Student: The target is the sulfurtransferase complex subunit TusB from Gammaproteobacteria.

Target sequence: MATLYQLNAPYKLACCLKLLTATDRLVLIESAVALVVDTHFLKQLPVGLKVFALNDDLQARGLLNACPAAVQAISDTQWVAESLEADRVCSW

Starting binder sequence: SALEDIKRRLEALREQLKEALAKFVGGAIDREEILGEIRPIFREFRRVRAEAQKFPVLPEEISNLLHIVGTSLALFMRVGEAQAERDRAARQ

Computed backbone of the complex, before any changes:
Amino acid sequence: MATLYQLNAPYKLACCLKLLTATDRLVLIESAVALVVDTHFLKQLPVGLKVFALNDDLQARGLLNACPAAVQAISDTQWVAESLEADRVCSW
Amino acid sequence: SALEDIKRRLEALREQLKEALAKFVGGAIDREEILGEIRPIFREFRRVRAEAQKFPVLPEEISNLLHIVGTSLALFMRVGEAQAERDRAARQ
């Protein structure tokens, strides 16, 4: 994978979208996990982009059961693994 | 050169972090042992970062490695801290 983008607030998505490509990966953390219930969220993404959301942040906000199939809930250790395998890590 | 030495050390730290993650996922170390496992890695990272900061301009490859290793260390530390927070919350 090329770049792992980490997004911690929903409002930052618009700028991040200008840089995302299909070979990148997106991780939603903190309040950004609310994007999983945004009806327009997935439609804006490059086709093939892998989207993750941190399980603990989803659970804390009661969103785990609302997470769509296209967004994979991941553990903290999966997040570490993704950051170590990326060519670059970009935090918004 | 000094820059090639910095690059080699950062690459080694990235690999050491991958090894520590594999130990944790495989059960060879537990959450209480995570911080002890990564502490020497963190100390070496601080030394390498201090050496890199002596250069007014860094090659992009080295800057990317600094960010990958630094971000991965921070995330790995959160894995240990997140367990302590969950344990505290579960006591209620």
């Amino acid at each position: 994978m090329a770049t792992l983008y980490q997004l911690n607030a929903p409002y930052k998505l618009a700028c991040c979208l200008k840089l995302l490509t299909a070979t990148d990966r997106l991780v939603l953390i903190e309040s950004a996990v609310a994007l999983v219930v945004d009806t327009h969220f997935l439609k804006q993404l490059p086709v093939g982009l892998k989207v993750f959301a941190l399980n603990d942040d989803l659970q804390a906000r009661g969103l785990l059961n609302a997470c769509p199939a296209a967004v994979q809930a991941i553990s903290d250790t999966q997040w570490v693994a993704e950051s170590l395998e990326a060519d670059r890590v970009c935090s918004w | 050169s000094a820059l090639e030495d910095i690059k080699r050390r950062l690459e080694a730290l990235r690999e050491q972090l991958k090894e520590a993650l594999a130990k944790f996922v495989g059960g060879a170390i537990d959450r209480e042992e995570i911080l002890g496992e990564i502490r020497p890695i963190f100390r070496e990272f601080r030394r390498v970062r201090a050496e890199a900061q002596k250069f007014p301009v860094l090659p992009e490859e080295i800057s990317n490695l600094l960010h990958i290793v630094g971000t991965s260390l921070a995330l790995f530390m959160r894995v240990g801290e997140a367990q302590a927070e969950r344990d505290r919350a579960a006591r209620q």

Tutor: All structures and outcomes here are computed predictions rather than measurements, so real binding may differ.

Student: The first round makes N64R in the binder's third helix. What does N64 touch, and what happens?

Tutor: The starting design has no reliable placement on the target, so its contacts are unknown. Predicted affinity falls. The variant cannot be placed reliably either, leaving the loss unexplained.

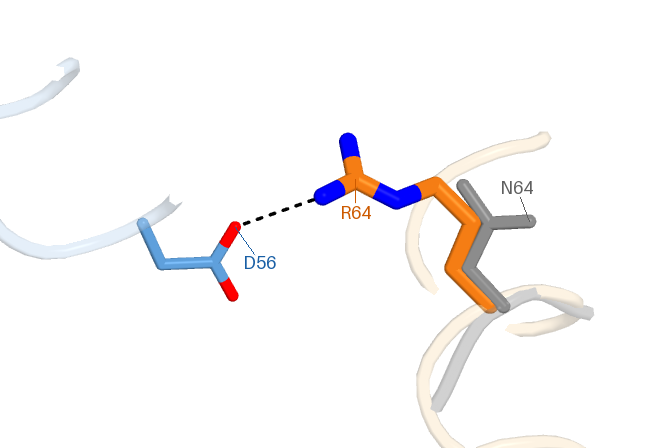
N64R near target D56, with the old binder overlaid on the new pose, the old side chain gray, the new one orange and target residues blue. Dashes in these pictures mark polar contacts in a single prediction; only those that persist from model to model count as bonds in the text.

Student: What about L75M, in the same helix?

Tutor: The partners of L75 are equally uncertain. This variant is expected to be a weaker binder. Methionine is more flexible than leucine, but no dependable pose shows whether that matters.

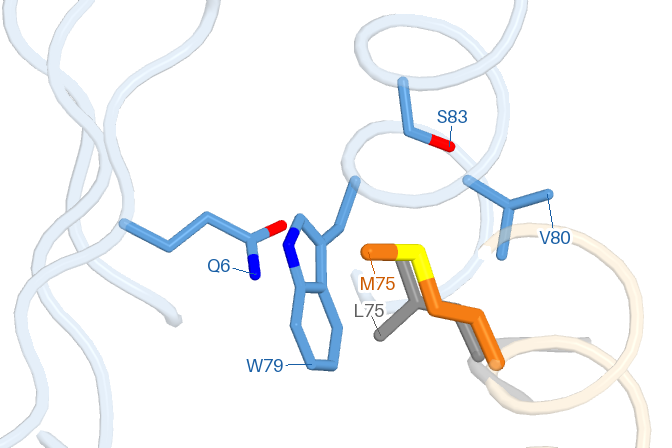
L75M beside target Q6, W79, V80 and S83.

Student: And F24Q, in the binder's first helix?

Tutor: F24 has no assignable contacts either. With polar glutamine replacing the aromatic ring, predicted affinity falls. The docking is still too uncertain to say why, and the start remains the best design so far.

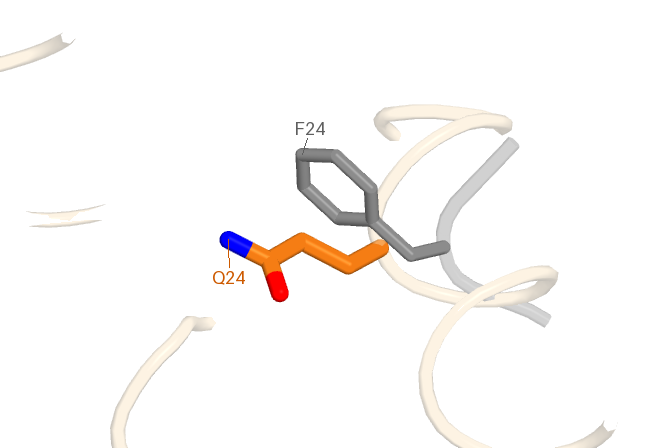
F24Q, with the old binder overlaid on the new pose and no target residue close enough to draw.

Student: What does I68V do in the third helix?

Tutor: It trims a methyl group from an isoleucine whose partners are unknown. Predicted affinity rises sharply, and the edit is kept. The binder now has a defined pose, with V68 against target R88. The smaller side chain may let the helix settle more easily, though the contacts do not establish that.

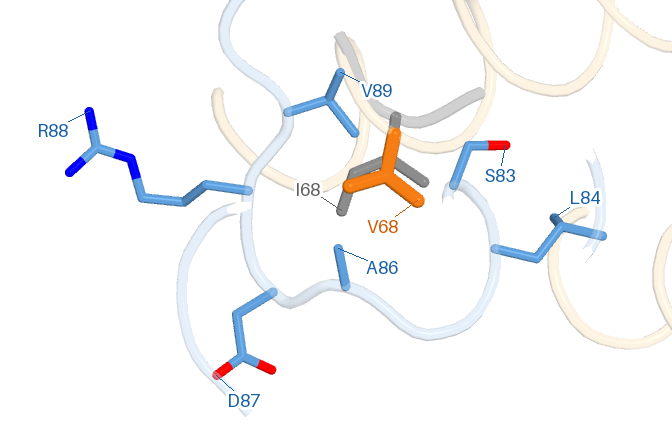
I68V among target S83, L84, A86, D87, R88 and V89.

Student: Suppose V68M and S72H come together.

Tutor: V68 rests on target R88, while S72, a helical turn along, hydrogen-bonds to target S83 and touches L84. The variant is expected to be a much weaker binder and is dropped. It loses the defined pose. Histidine may crowd the serine's site, but this round cannot separate the edits.

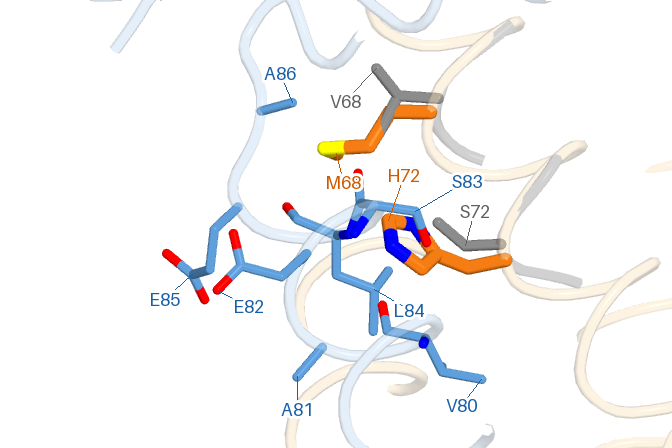
S72H and V68M, overlaid on the earlier design's pose, beside target V80 through A86.

Student: How does I38L with T71F fare?

Tutor: I38, in the binder's second helix, has no lasting target contact, and T71, in the third, touches target V89. There is a large rise in predicted affinity, and both edits carry forward. L38 still has no steady partner, whereas F71 reaches target Q6, W79, S83 and V89. The ring plausibly covers a partly hydrophobic patch that threonine cannot span, although this result belongs to the pair.

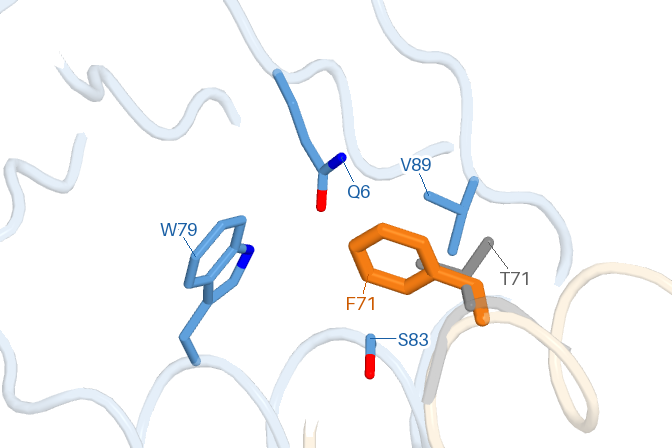
T71F with target Q6, W79, S83 and V89.

Student: What comes of F76Y, also in the third helix?

Tutor: F76 lies against target V80. Predicted affinity falls steeply, so phenylalanine stays. Y76 still meets V80, and binder H67 even gains a hydrogen bond to the backbone of target V89. These contacts do not explain the loss, though the added hydroxyl may be costly to bury against a nonpolar surface.

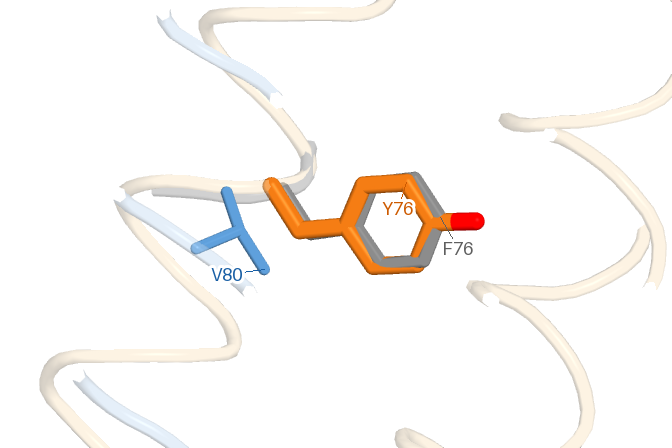
F76Y next to target V80.

Student: And S72W by itself?

Tutor: S72 has its hydrogen bond to target S83 and its contact with L84. A far weaker binder is expected, and serine is retained. The variant no longer docks convincingly. As suspected for histidine, a ring probably overfills a space suited to a small residue.

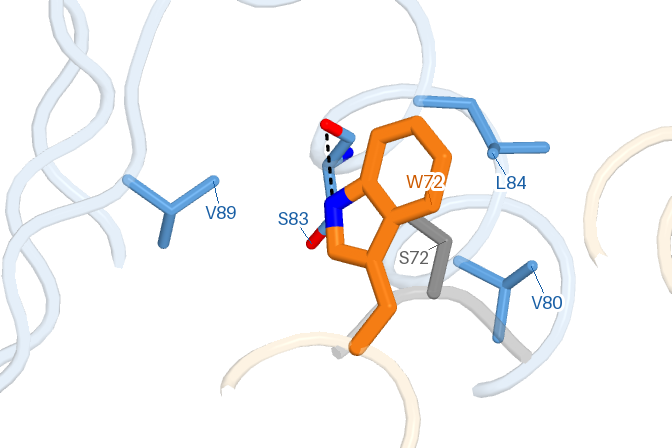
S72W with target V80, S83, L84 and V89.

Student: What happens with F42R in the second helix?

Tutor: F42 makes no consistent contact with the target. Predicted affinity rises, making this the best design so far. R42 has no regular partner there either, so any benefit is presumably indirect, perhaps through the binder's own fold or surface charge.

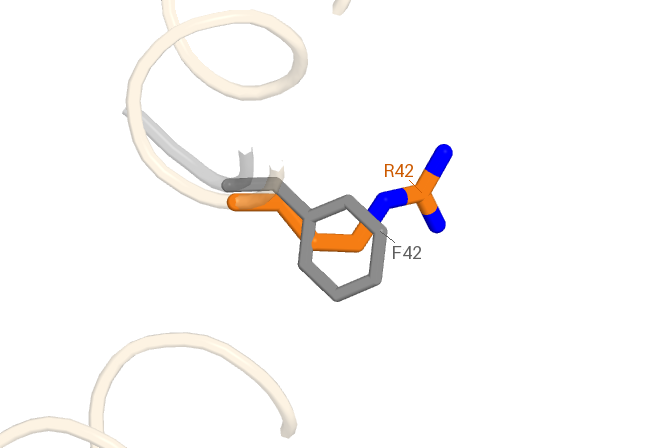
F42R, with no target residue near enough to show.

Student: And R31A, in that same helix?

Tutor: R31 also lacks a steady target partner. The variant is expected to be a stronger binder, and the edit stays. A31 adds no lasting contact. Alanine favors helices, which might help, but the interface offers no explanation.

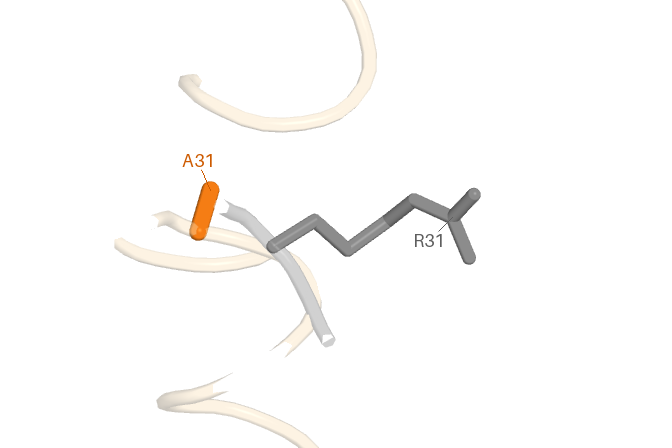
R31A, with no target residue within drawing range.

Student: What about nearby I34V?

Tutor: I34 does not engage the target consistently. Predicted affinity is essentially unchanged, and the edit is not adopted. V34 is no more involved, so the lost methyl group seems to matter little.

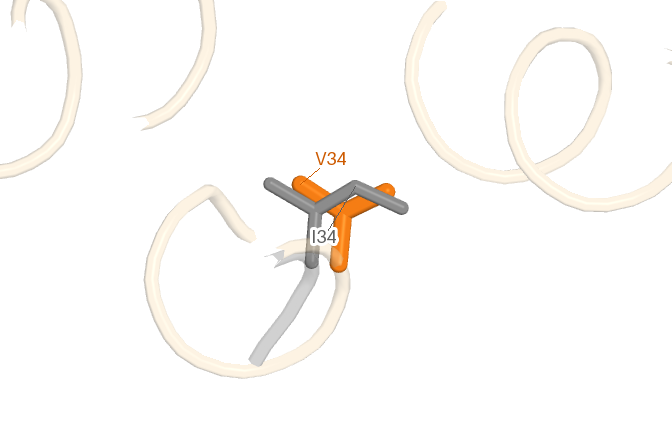
I34V, with the target too distant to appear.

Student: Back in the third helix, how does F76L do?

Tutor: F76 leans on target V80. The variant is expected to bind about as well, and F76 remains. Leucine keeps the V80 contact. Taken with tyrosine, this suggests that being nonpolar matters more here than being aromatic.

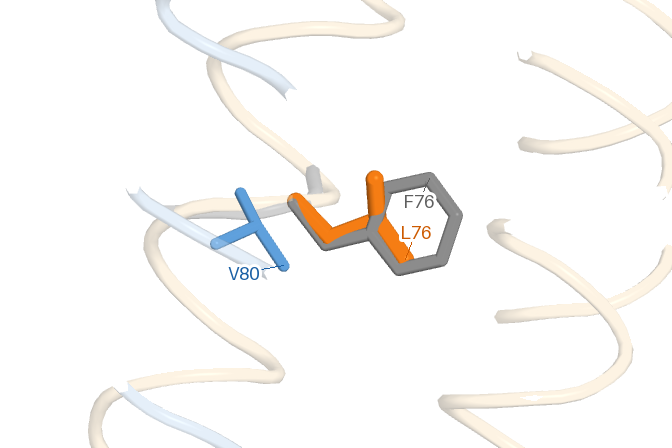
F76L next to target V80.

Student: The next round pairs L21D with E33Q. What follows?

Tutor: L21, in the first helix, nestles against target T77, V80 and A81, while binder E33, in the second, has no stable target contact. Predicted affinity falls, and neither edit is kept. D21 only grazes those residues, and Q33 gains no partner. Swapping hydrophobic packing for a short, charged side chain is the likelier cause, but neither edit is tested alone.

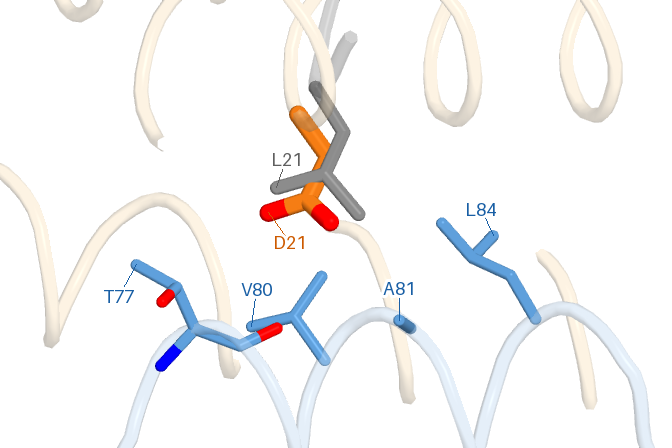
L21D facing target T77, V80, A81 and L84.

Student: What if F71T restores the threonine?

Tutor: F71 spans target Q6, W79, S83 and V89. The result is expected to be a weaker binder, so F71 stays. T71 merely brushes V89. Since binder L38 is still present, this isolates a contribution from the phenylalanine, probably through its broader packing.

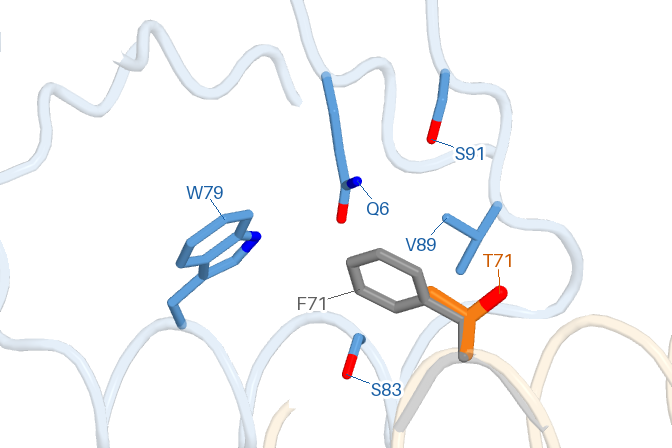
F71T with target Q6, W79, S83, V89 and S91.

Student: And V25Q, in the first helix?

Tutor: V25 sits against target T77. Predicted affinity holds roughly level, and valine is retained. Q25 makes only glancing contact with target T77 and Q78, suggesting a rim position where a polar group can stay in water.

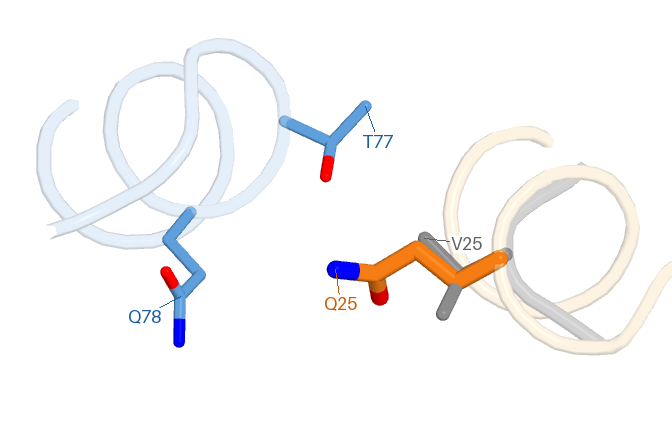
V25Q near target T77 and Q78.

Student: How does V68M behave alone?

Tutor: V68 contacts target R88. The variant is expected to be neither clearly stronger nor weaker, so the best design so far stands. M68 lies against target S83, L84 and V89 instead. A flexible chain apparently finds other packing, so size alone cannot explain valine's advantage over isoleucine. This also points to S72H in the earlier paired loss, although the surrounding design has since changed.

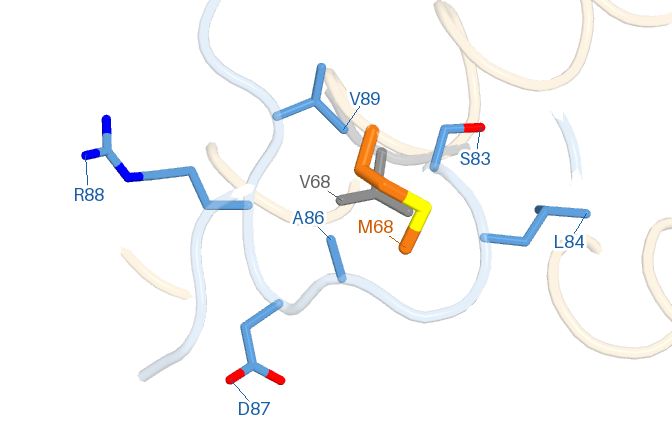
V68M among target S83, L84, A86, D87, R88 and V89.

Student: What about F71R together with S72A?

Tutor: F71 covers target Q6, W79, S83 and V89, and binder S72 hydrogen-bonds to target S83 while touching L84. Predicted affinity falls, and both edits are discarded. R71 trades the ring's packing for a hydrogen bond to target S91. A72 touches target S83 and L84 but lacks the hydrogen-bonding hydroxyl. Either loss, or both, could be responsible.

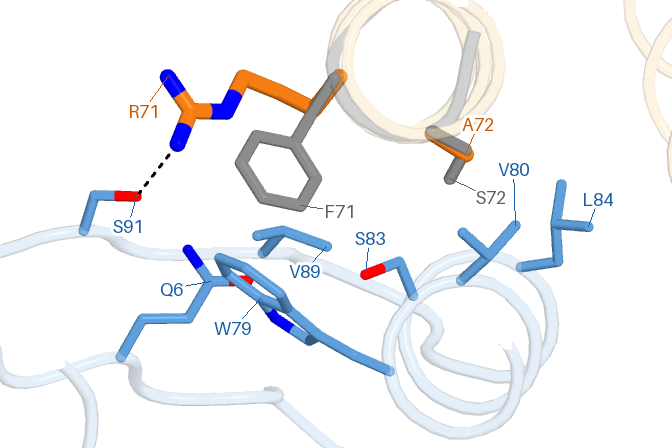
F71R and S72A with target Q6, W79, V80, S83, L84, V89 and S91.

Student: Which design is best overall?

Tutor: The one carrying R31A, I38L, F42R, I68V and T71F. It is expected to be a much stronger binder than the start, and its interface is predicted with confidence.

Its sequence is: SALEDIKRRLEALREQLKEALAKFVGGAIDAEEILGELRPIRREFRRVRAEAQKFPVLPEEISNLLHVVGFSLALFMRVGEAQAERDRAARQ

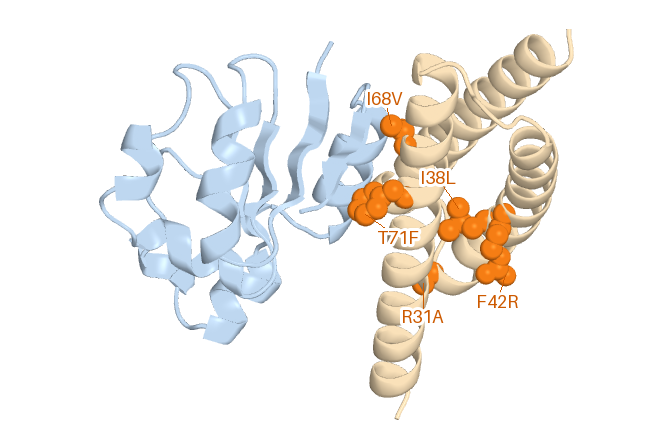
The whole final complex, with the target pale blue, the binder pale orange and side chains that differ from the start as orange spheres.

Student: So what does this target want from a binder?

Tutor: The predictions favor largely nonpolar faces on the binder's first and third helices, laid against the target helix from D76 to E85 and the neighboring strand residues.

On the third helix, they favor phenylalanine at 71 for the patch around target W79 and V89, and a small hydrogen-bonding serine at 72 for target S83. Valine or methionine suits 68, and phenylalanine or leucine suits 76. Binder N64 meets target R88, binder L75 covers target W79 and V80, and binder V79 touches target D76.

On the first helix, hydrophobic L21 covers target T77, V80 and A81, with binder F24 and the more tolerant V25 also on T77. Binder R14, L17 and K18 gather around target L84. R14 hydrogen-bonds to the target backbone from L84 to A86, and K18 forms a salt bridge with target E85, though no edit tests that cluster. Away from the interface, the predictions prefer binder A31 and R42, for unclear reasons.

They argue against bulky rings at binder position 72, tyrosine at 76, isoleucine at 68 and threonine at 71. Less certainly, because those edits come in pairs, they also disfavor aspartate at 21 and arginine at 71.